The target is Sb8: MPFPTLEQLKQQCRLDEDTTVEDDLLKTYAQAAIKRAENYLNRRLYEEAVPATDPDGLVVSDDVTLAIMLTVGYWYENREAQSIPMGFKALLEPYRYIPL

The starting binder is an antibody Fv, made of a VH and a VL domain: VH: EVQLVQSGAEVKKPGESLKISCKGSGYTFTYYLIGWVRQMPGKGLEWMGIIDPIDSETRYSPSFQGQVTISADKSISTAYLQWSSLKASDTAMYYCARLKLIELVIALDIWGQGTMVTVSS VL: DIQMTQSPSTLSASVGDRVTITCRASQSIGNYLAWYQQRPGKAPKLLIYKASTLQSGVPSRFSGSGSGTEFTLTISSLQPDDFATYYCQHIDIYFMTSTFGQGTKVEIK

Backbone model:
Amino acid sequence: MPFPTLEQLKQQCRLDEDTTVEDDLLKTYAQAAIKRAENYLNRRLYEEAVPATDPDGLVVSDDVTLAIMLTVGYWYENREAQSIPMGFKALLEPYRYIPL
Amino acid sequence: EVQLVQSGAEVKKPGESLKISCKGSGYTFTYYLIGWVRQMPGKGLEWMGIIDPIDSETRYSPSFQGQVTISADKSISTAYLQWSSLKASDTAMYYCARLKLIELVIALDIWGQGTMVTVSS
Amino acid sequence: DIQMTQSPSTLSASVGDRVTITCRASQSIGNYLAWYQQRPGKAPKLLIYKASTLQSGVPSRFSGSGSGTEFTLTISSLQPDDFATYYCQHIDIYFMTSTFGQGTKVEIK
Repeated sequence: MPFPTLEQLKQQCRLDEDTTVEDDLLKTYAQAAIKRAENYLNRRLYEEAVPATDPDGLVVSDDVTLAIMLTVGYWYENREAQSIPMGFKALLEPYRYIPL
Repeated sequence: EVQLVQSGAEVKKPGESLKISCKGSGYTFTYYLIGWVRQMPGKGLEWMGIIDPIDSETRYSPSFQGQVTISADKSISTAYLQWSSLKASDTAMYYCARLKLIELVIALDIWGQGTMVTVSS
Repeated sequence: DIQMTQSPSTLSASVGDRVTITCRASQSIGNYLAWYQQRPGKAPKLLIYKASTLQSGVPSRFSGSGSGTEFTLTISSLQPDDFATYYCQHIDIYFMTSTFGQGTKVEIK
């Protein structure tokens, strides 16, 4: 499934859909949240299918999408924060790849 | 079977300390948050706070911030609720419950049986 | 904080009756609302999550509806086991805060 759309990110941050002044900020936060999710999972995220060249990848699900949206919303309200919201770990933990 | 098993009923005097436990079994403990809920005699449910067992990060309801300590030991799949100095007004039933976020449930899907705490002189 | 207000606080009903309980949020919560049943002397039990999704093992006579600020739990034909107290709850997973409604006691008429 696709990563969060700009419309979804605006709804998460309680912004009007026709307000565009923060579009670049939201996109920057979304890319950072995707990277934070990949780092936490120890897996690359894909919208459609995991390529044969990266068998440890993960197809985006509703749980991953929500974790990304929560993180964007958290950073939007807490511009100085470098932490992740509490629900992020709980949503992603079952999907983590931990090599032995 | 998935369950949360709480420690037994407690009868205490004001000023005493207490630590009650909530042990999870039948599931991967670190996949879920654990919340605590108070129910005073004859009253409704009150949210106290929550813990992530992975790193022991907690959040408290404002009414309970500084009044109790929530902790966890993930190596034994157990969460705790603790008072340093009990008051008579702490007399209540205390539940632990598992918060399920995955599959967008966003609800307390499994509850412990409750621990009755009675604080009287 | 979001306040959750249930109505009625108590209702009397007979076996077979259709029962409706309302929960109102002080601001929009989308569909992130759960319903619980608590029988006397027992722990609460999850009935419905996401406003309208029935938890596994819950009888189909229970249903939920609503979104935004107003939500309804309906029991289509009340059974003896349904005499209990019902609570709504919203969990804000962004801040990990939560509020329960004050409860609705369903009593035998």

The site on Sb8 is mostly helical. Hydrophobic residues such as Leu66, Leu70, Tyr74, Met86, Ala90 and Leu91 lie among the charged Asp62, Asp63, Lys89 and Glu93. All three VH CDRs and CDR-L3 contact this surface. Binder residues are marked VH or VL and numbered sequentially along each chain, not by an antibody scheme. All structures and rankings here are computed predictions, not measurements. Each design is made from, and compared with, the best so far, called the template.

Design 1 combines VH Tyr31→His with VH Glu103→Ala and ranks worse. In the template, VH Tyr31 in CDR-H1 rests against target Glu93 and Pro94, while VH Glu103 in CDR-H3 makes a backbone hydrogen bond to target Asp63. The variant has no reliably predicted binding mode, so its contacts cannot explain the decline.

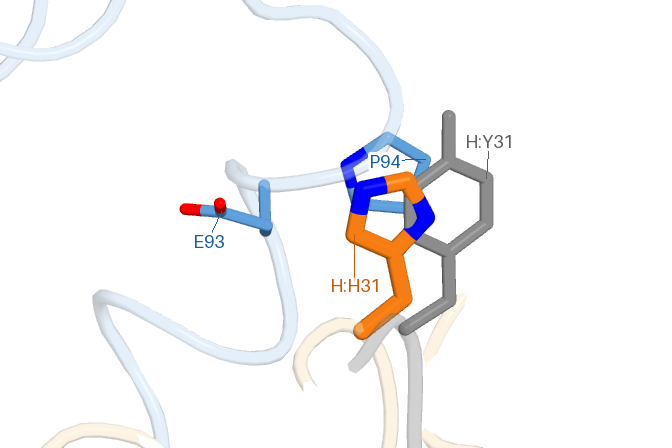
VH Tyr31→His near target Glu93 and Pro94, with the old side chain gray, the new one orange and target residues blue. Throughout, dashed lines are the polar contacts of just the one model drawn; the text goes by what most predictions agree on, which may be fewer bonds.

Design 2, with VH Leu33→Val, Ile102→Val and Ile106→Val, ranks worse. VH Leu33 in CDR-H1 originally packs against target Met86 and Ala90. In CDR-H3, VH Ile102 meets target Asp63, Leu91 and Pro94, and VH Ile106 grazes target Leu66. Each edit removes a carbon and may loosen the packing, but the resulting complex is too uncertain to tell.

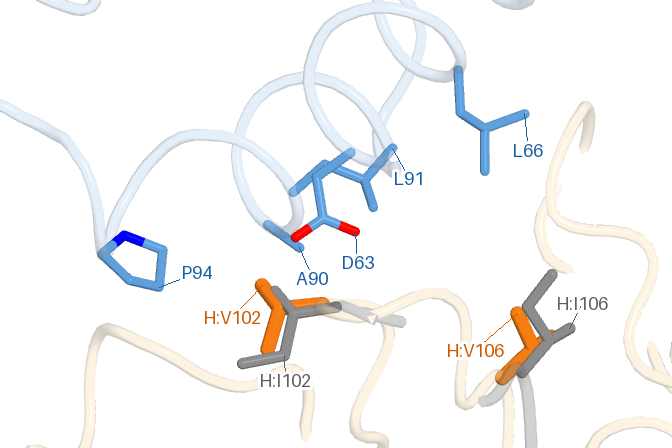
VH Ile102→Val and Ile106→Val with target Asp63, Leu66, Leu91 and Pro94.

Design 3 carries VH Leu33→Ala and Ile54→Ala, and ranks worse. Alanine leaves only a methyl group where VH Leu33 covered target Met86 and Ala90 and where VH Ile54, in CDR-H2, touched target Glu93. Lost packing is plausible, though no dependable docking geometry emerges.

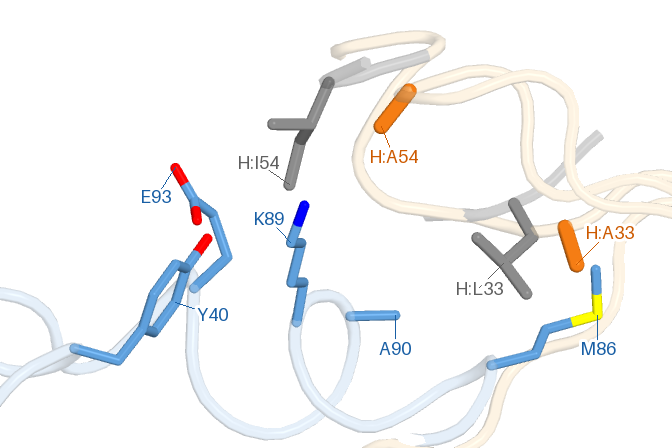
VH Leu33→Ala and Ile54→Ala with target Met86, Ala90 and Glu93.

The single edit VH Leu33→Phe makes design 4 rank worse, with its placement on the target uncertain. Phenylalanine is still hydrophobic, so the space beside target Met86 and Ala90 probably demands a particular shape as well.

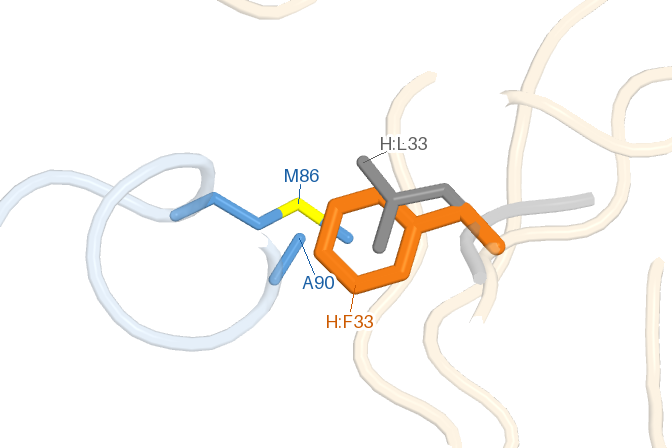
VH Leu33→Phe beside target Met86 and Ala90.

With VH Leu33→Asn and Asp55→Thr, design 5 ranks worse. The first edit offers a polar amide to nonpolar target Met86 and Ala90. The second removes a CDR-H2 carboxylate that formed a salt bridge with target Lys89. Either could be costly, and the predicted complex is unreliable.

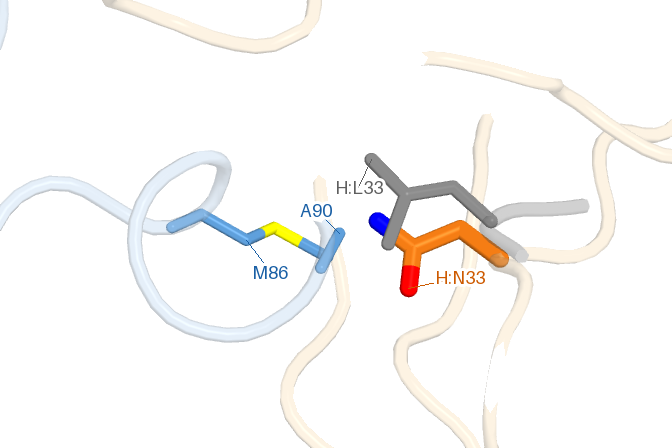
VH Leu33→Asn beside target Met86 and Ala90.

Design 6 joins VH Tyr31→Thr to VL Ile93→Pro and Tyr94→Phe in CDR-L3, and ranks about the same. VH Thr31 keeps target Pro94 but loses Glu93, while VL Pro93 keeps target Leu70 but loses Leu66. VL Phe94 still packs against target Gly73, Tyr74 and Glu77 and adds Gln12, but gives up the tyrosine's hydrogen bonding to the target backbone. New packing by VL Phe95 may offset these losses. The template is unchanged.

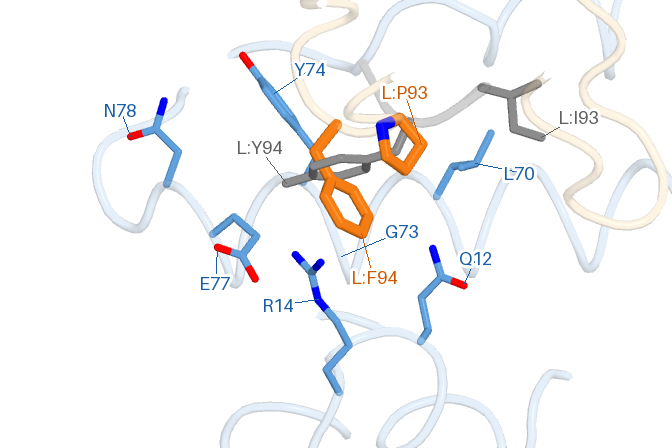
VL Ile93→Pro and Tyr94→Phe with target Gln12, Leu70, Gly73, Tyr74 and Glu77.

Design 7, with VH Tyr31→Leu, VH Leu33→Met and VL Ile93→Pro, ranks worse. The complex is poorly defined, leaving the fate of the old contacts unknown. The proline was tolerated in design 6, whereas every design replacing VH Leu33 has fallen behind, which suggests that even flexible methionine fits poorly against target Met86 and Ala90.

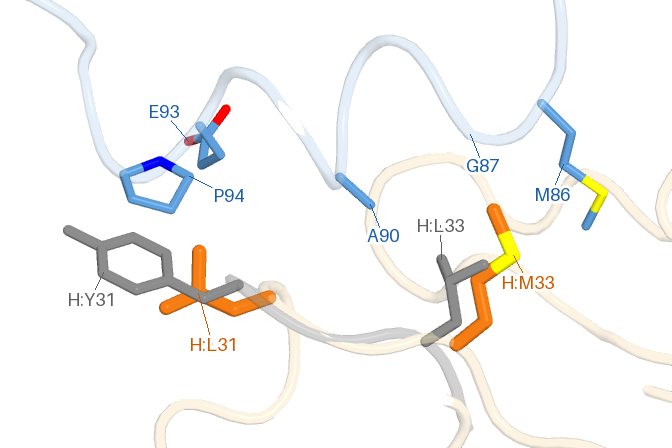
VH Tyr31→Leu and Leu33→Met with target Met86, Ala90, Glu93 and Pro94.

Design 8 brings together VH Tyr31→His, Glu103→Ala and Ile106→Thr, ranks better and becomes the template. VH His31 preserves the packing on target Glu93 and Pro94. VH Ala103 loses the hydrogen bond to target Asp63, but also removes a negative charge near that acid. VH Ile102 lets go of the target, while VL Tyr94 gains target Leu70 and VL Phe95 gains target Tyr74 and Asn78. The only difference from design 1 is VH Thr106, so it makes the difference in this background. It has no stable target contact and may act through the shape of CDR-H3.

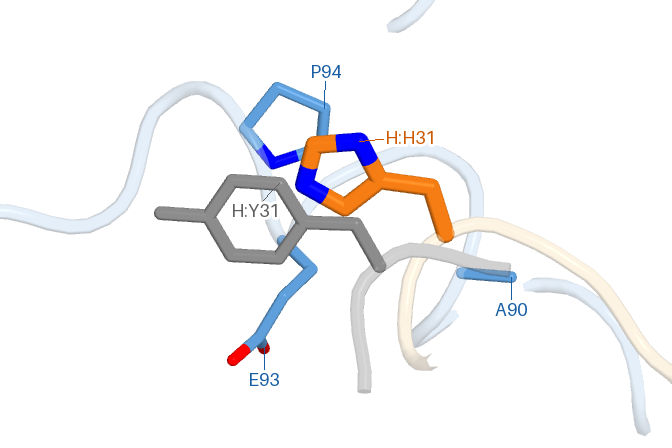
VH Tyr31→His with target Ala90, Glu93 and Pro94.

VH Asp52→Phe, VH Ile102→Thr and VL Ile93→Gly give design 9, which ranks better and is carried forward. In CDR-H2, VH residue 52 trades a salt bridge with target Lys89 for packing against Lys89, Ala90 and Glu93. The aliphatic stems of charged residues can make a good bed for an aromatic ring. VH Thr102 brushes target Asp63, Leu66 and Leu91. VL Gly93 gives up target Leu70 but forms a main-chain hydrogen bond with target Gly87. The gain cannot be assigned to one edit.

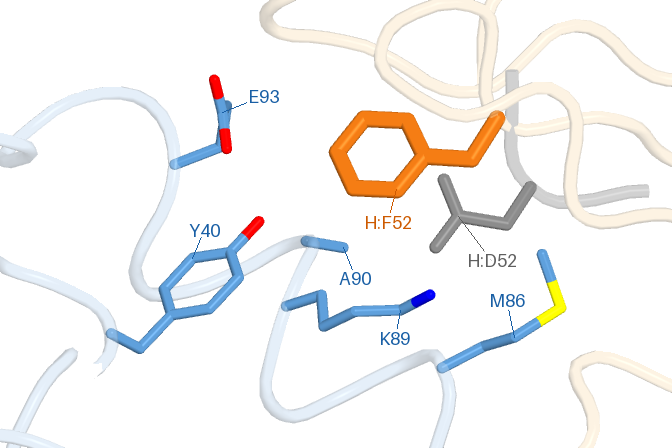
VH Asp52→Phe with target Met86, Lys89, Ala90 and Glu93.

Design 10 pairs VH Ile54→Val with VL Thr97→Glu and ranks better, so both edits enter the template. The valine touches target Glu93 as isoleucine did, and VL residue 97 has no lasting target contact in either form. The benefit may be indirect: in the same loop as VL Glu97, VL Tyr94 gains a main-chain hydrogen bond with target Gly87 and VL Phe95 reaches target Pro85.

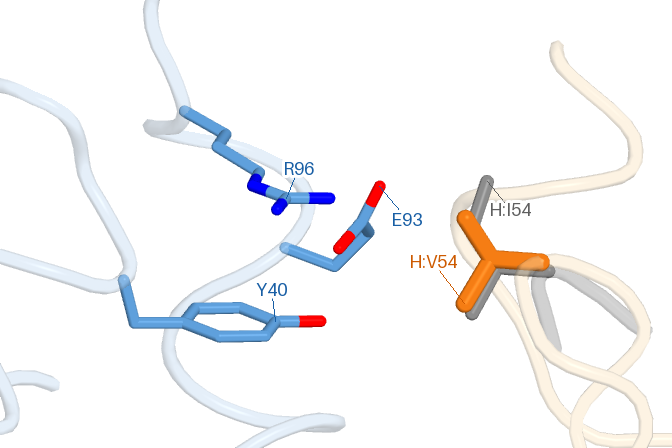
VH Ile54→Val with target Tyr40, Glu93 and Arg96.

Design 11, with VH Thr102→Phe and VL Tyr94→Asn, ranks far worse. VH Phe102 loses the threonine's light contacts, perhaps because the ring cannot fit there. VL Asn94 keeps target Tyr74 and Pro85, but loses Leu70 and the main-chain hydrogen bonds with Met86 and Gly87. This design alone cannot separate the two effects.

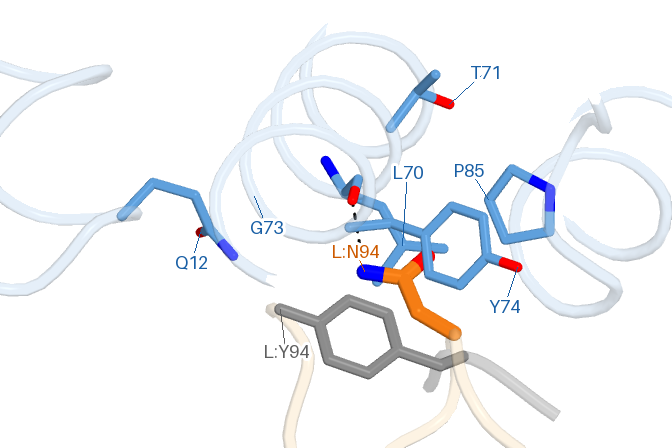
VL Tyr94→Asn with target Leu70, Tyr74 and Pro85.

After VH His31→Tyr and Lys100→Gly, design 12 ranks worse. Both rings at VH position 31 pack against target Glu93 and Pro94, and VH residue 100 makes no persistent target contact before or after. Yet the CDR-L3 contacts gained in design 10 disappear. Glycine may loosen CDR-H3 and disturb its neighbor, though its effect is not isolated.

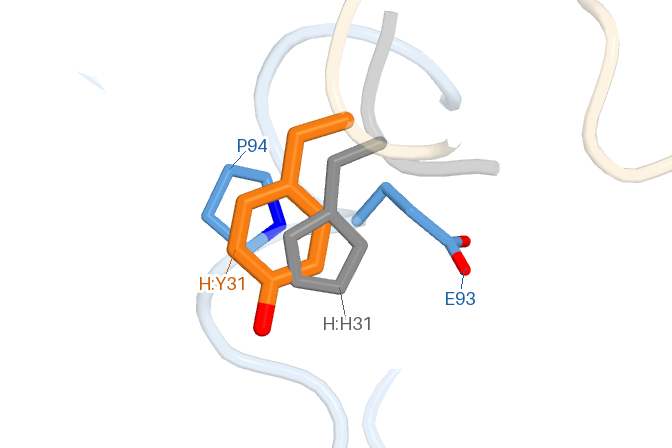
VH His31→Tyr beside target Glu93 and Pro94.

Design 13 introduces VH Leu104→Thr and VL Gly93→Leu, ranks better and takes over as the template. Neither residue at VH position 104 holds a steady contact here. VL Leu93 keeps the main-chain hydrogen bond with target Gly87 and adds hydrophobic packing on target Leu70. That is the likelier source of the gain, which comes despite losing the same CDR-L3 contacts as design 12.

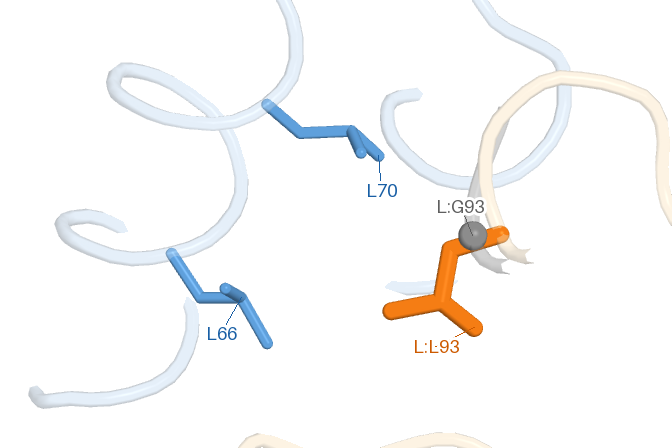
VL Gly93→Leu with target Leu66 and Leu70.

Design 14 has only VH Arg59→Thr, in CDR-H2, and ranks about the same. Both residues merely skim target Met86, and neighboring VH Ile50 loses its packing there. The arginine's charge seems to matter little, and the template stands.

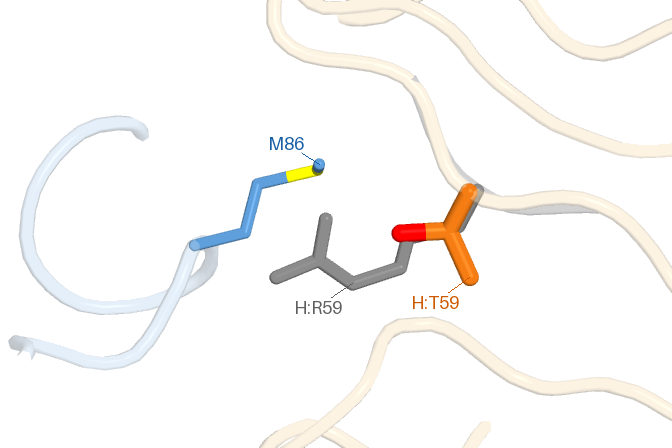
VH Arg59→Thr near target Met86.

On its own, VL Tyr94→Asn makes design 15 rank better, and it is kept. The smaller residue gives up target Leu70 and Gly73, but retains Tyr74, Pro85 and the main-chain hydrogen bond with Met86. Fewer contacts do not explain a gain, although asparagine may fit more easily now that VL Leu93 covers target Leu70. The drop in design 11 may therefore reflect VH Phe102, or the absence of that leucine.

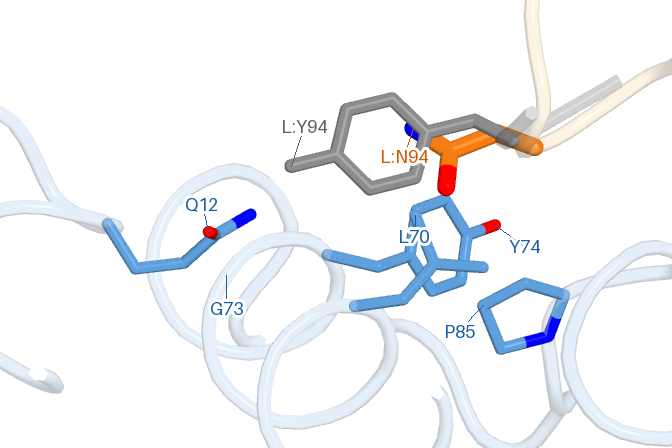
VL Tyr94→Asn with target Leu70, Gly73, Tyr74 and Pro85.

Design 16 combines VH Val54→Ile, VH Ala103→Gly and VL Asn94→Tyr, and ranks far worse. VH residue 54 still touches target Glu93. VH Gly103 keeps a backbone hydrogen bond to target Asp63, but loses the packing that alanine had developed on Asp62 and Asp63. VL Tyr94 regains target Leu70 and Gly73 while losing Pro85, and the main-chain bonds from CDR-L3 to target Met86 and Gly87 vanish. Both loops may contribute to the fall.

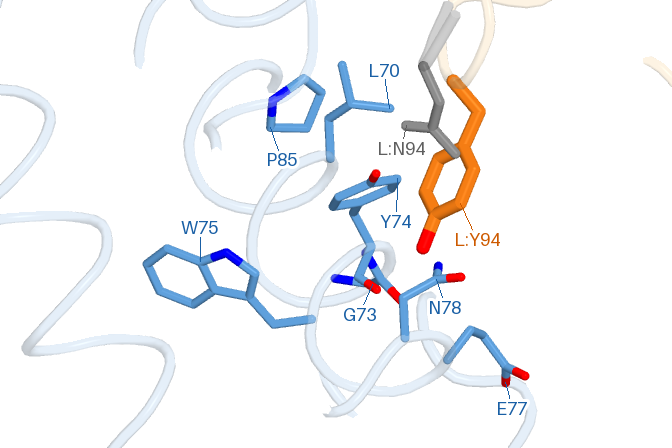
VL Asn94→Tyr with target Leu70, Gly73, Tyr74 and Pro85.

The best overall is design 15, which ranks far better than the start and has a confidently predicted interface. It carries VH His31, Phe52, Val54, Thr102, Ala103, Thr104 and Thr106, with VL Leu93, Asn94 and Glu97.

Its sequence is: VH: EVQLVQSGAEVKKPGESLKISCKGSGYTFTHYLIGWVRQMPGKGLEWMGIIFPVDSETRYSPSFQGQVTISADKSISTAYLQWSSLKASDTAMYYCARLKLTATVTALDIWGQGTMVTVSS VL: DIQMTQSPSTLSASVGDRVTITCRASQSIGNYLAWYQQRPGKAPKLLIYKASTLQSGVPSRFSGSGSGTEFTLTISSLQPDDFATYYCQHIDLNFMESTFGQGTKVEIK

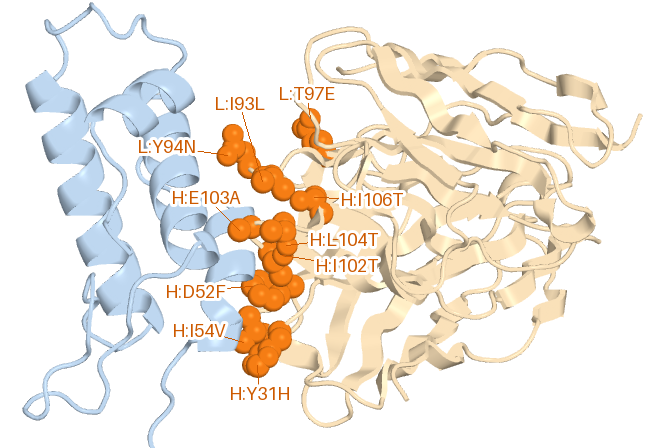
The final complex, with the target pale blue, the binder pale orange and side chains that differ from the start as orange spheres.

The predictions favor close nonpolar packing around target Met86, Ala90 and Leu91, supplied by VH Leu33, Ile50 and Leu101 and VL Met96. Beside this patch, they favor an aromatic ring at VH 52, flanked by VH Asp55 and Glu57 pairing with target Lys89. VH His31 and Val54 cover the edge at target Glu93, and the small, uncharged VH Ala103 sits against target Asp62 and Asp63. In CDR-L3, the preferred arrangement is leucine at VL 93 on target Leu70, a compact asparagine at VL 94, and main-chain hydrogen bonds to target Met86 and Gly87. Threonine at VH 106 appears helpful without direct contact. The clearest thing to avoid is replacing VH Leu33. A bulky ring at VH 102 and glycine at VH 100 or 103 also look unfavorable, though each was tried only alongside other edits.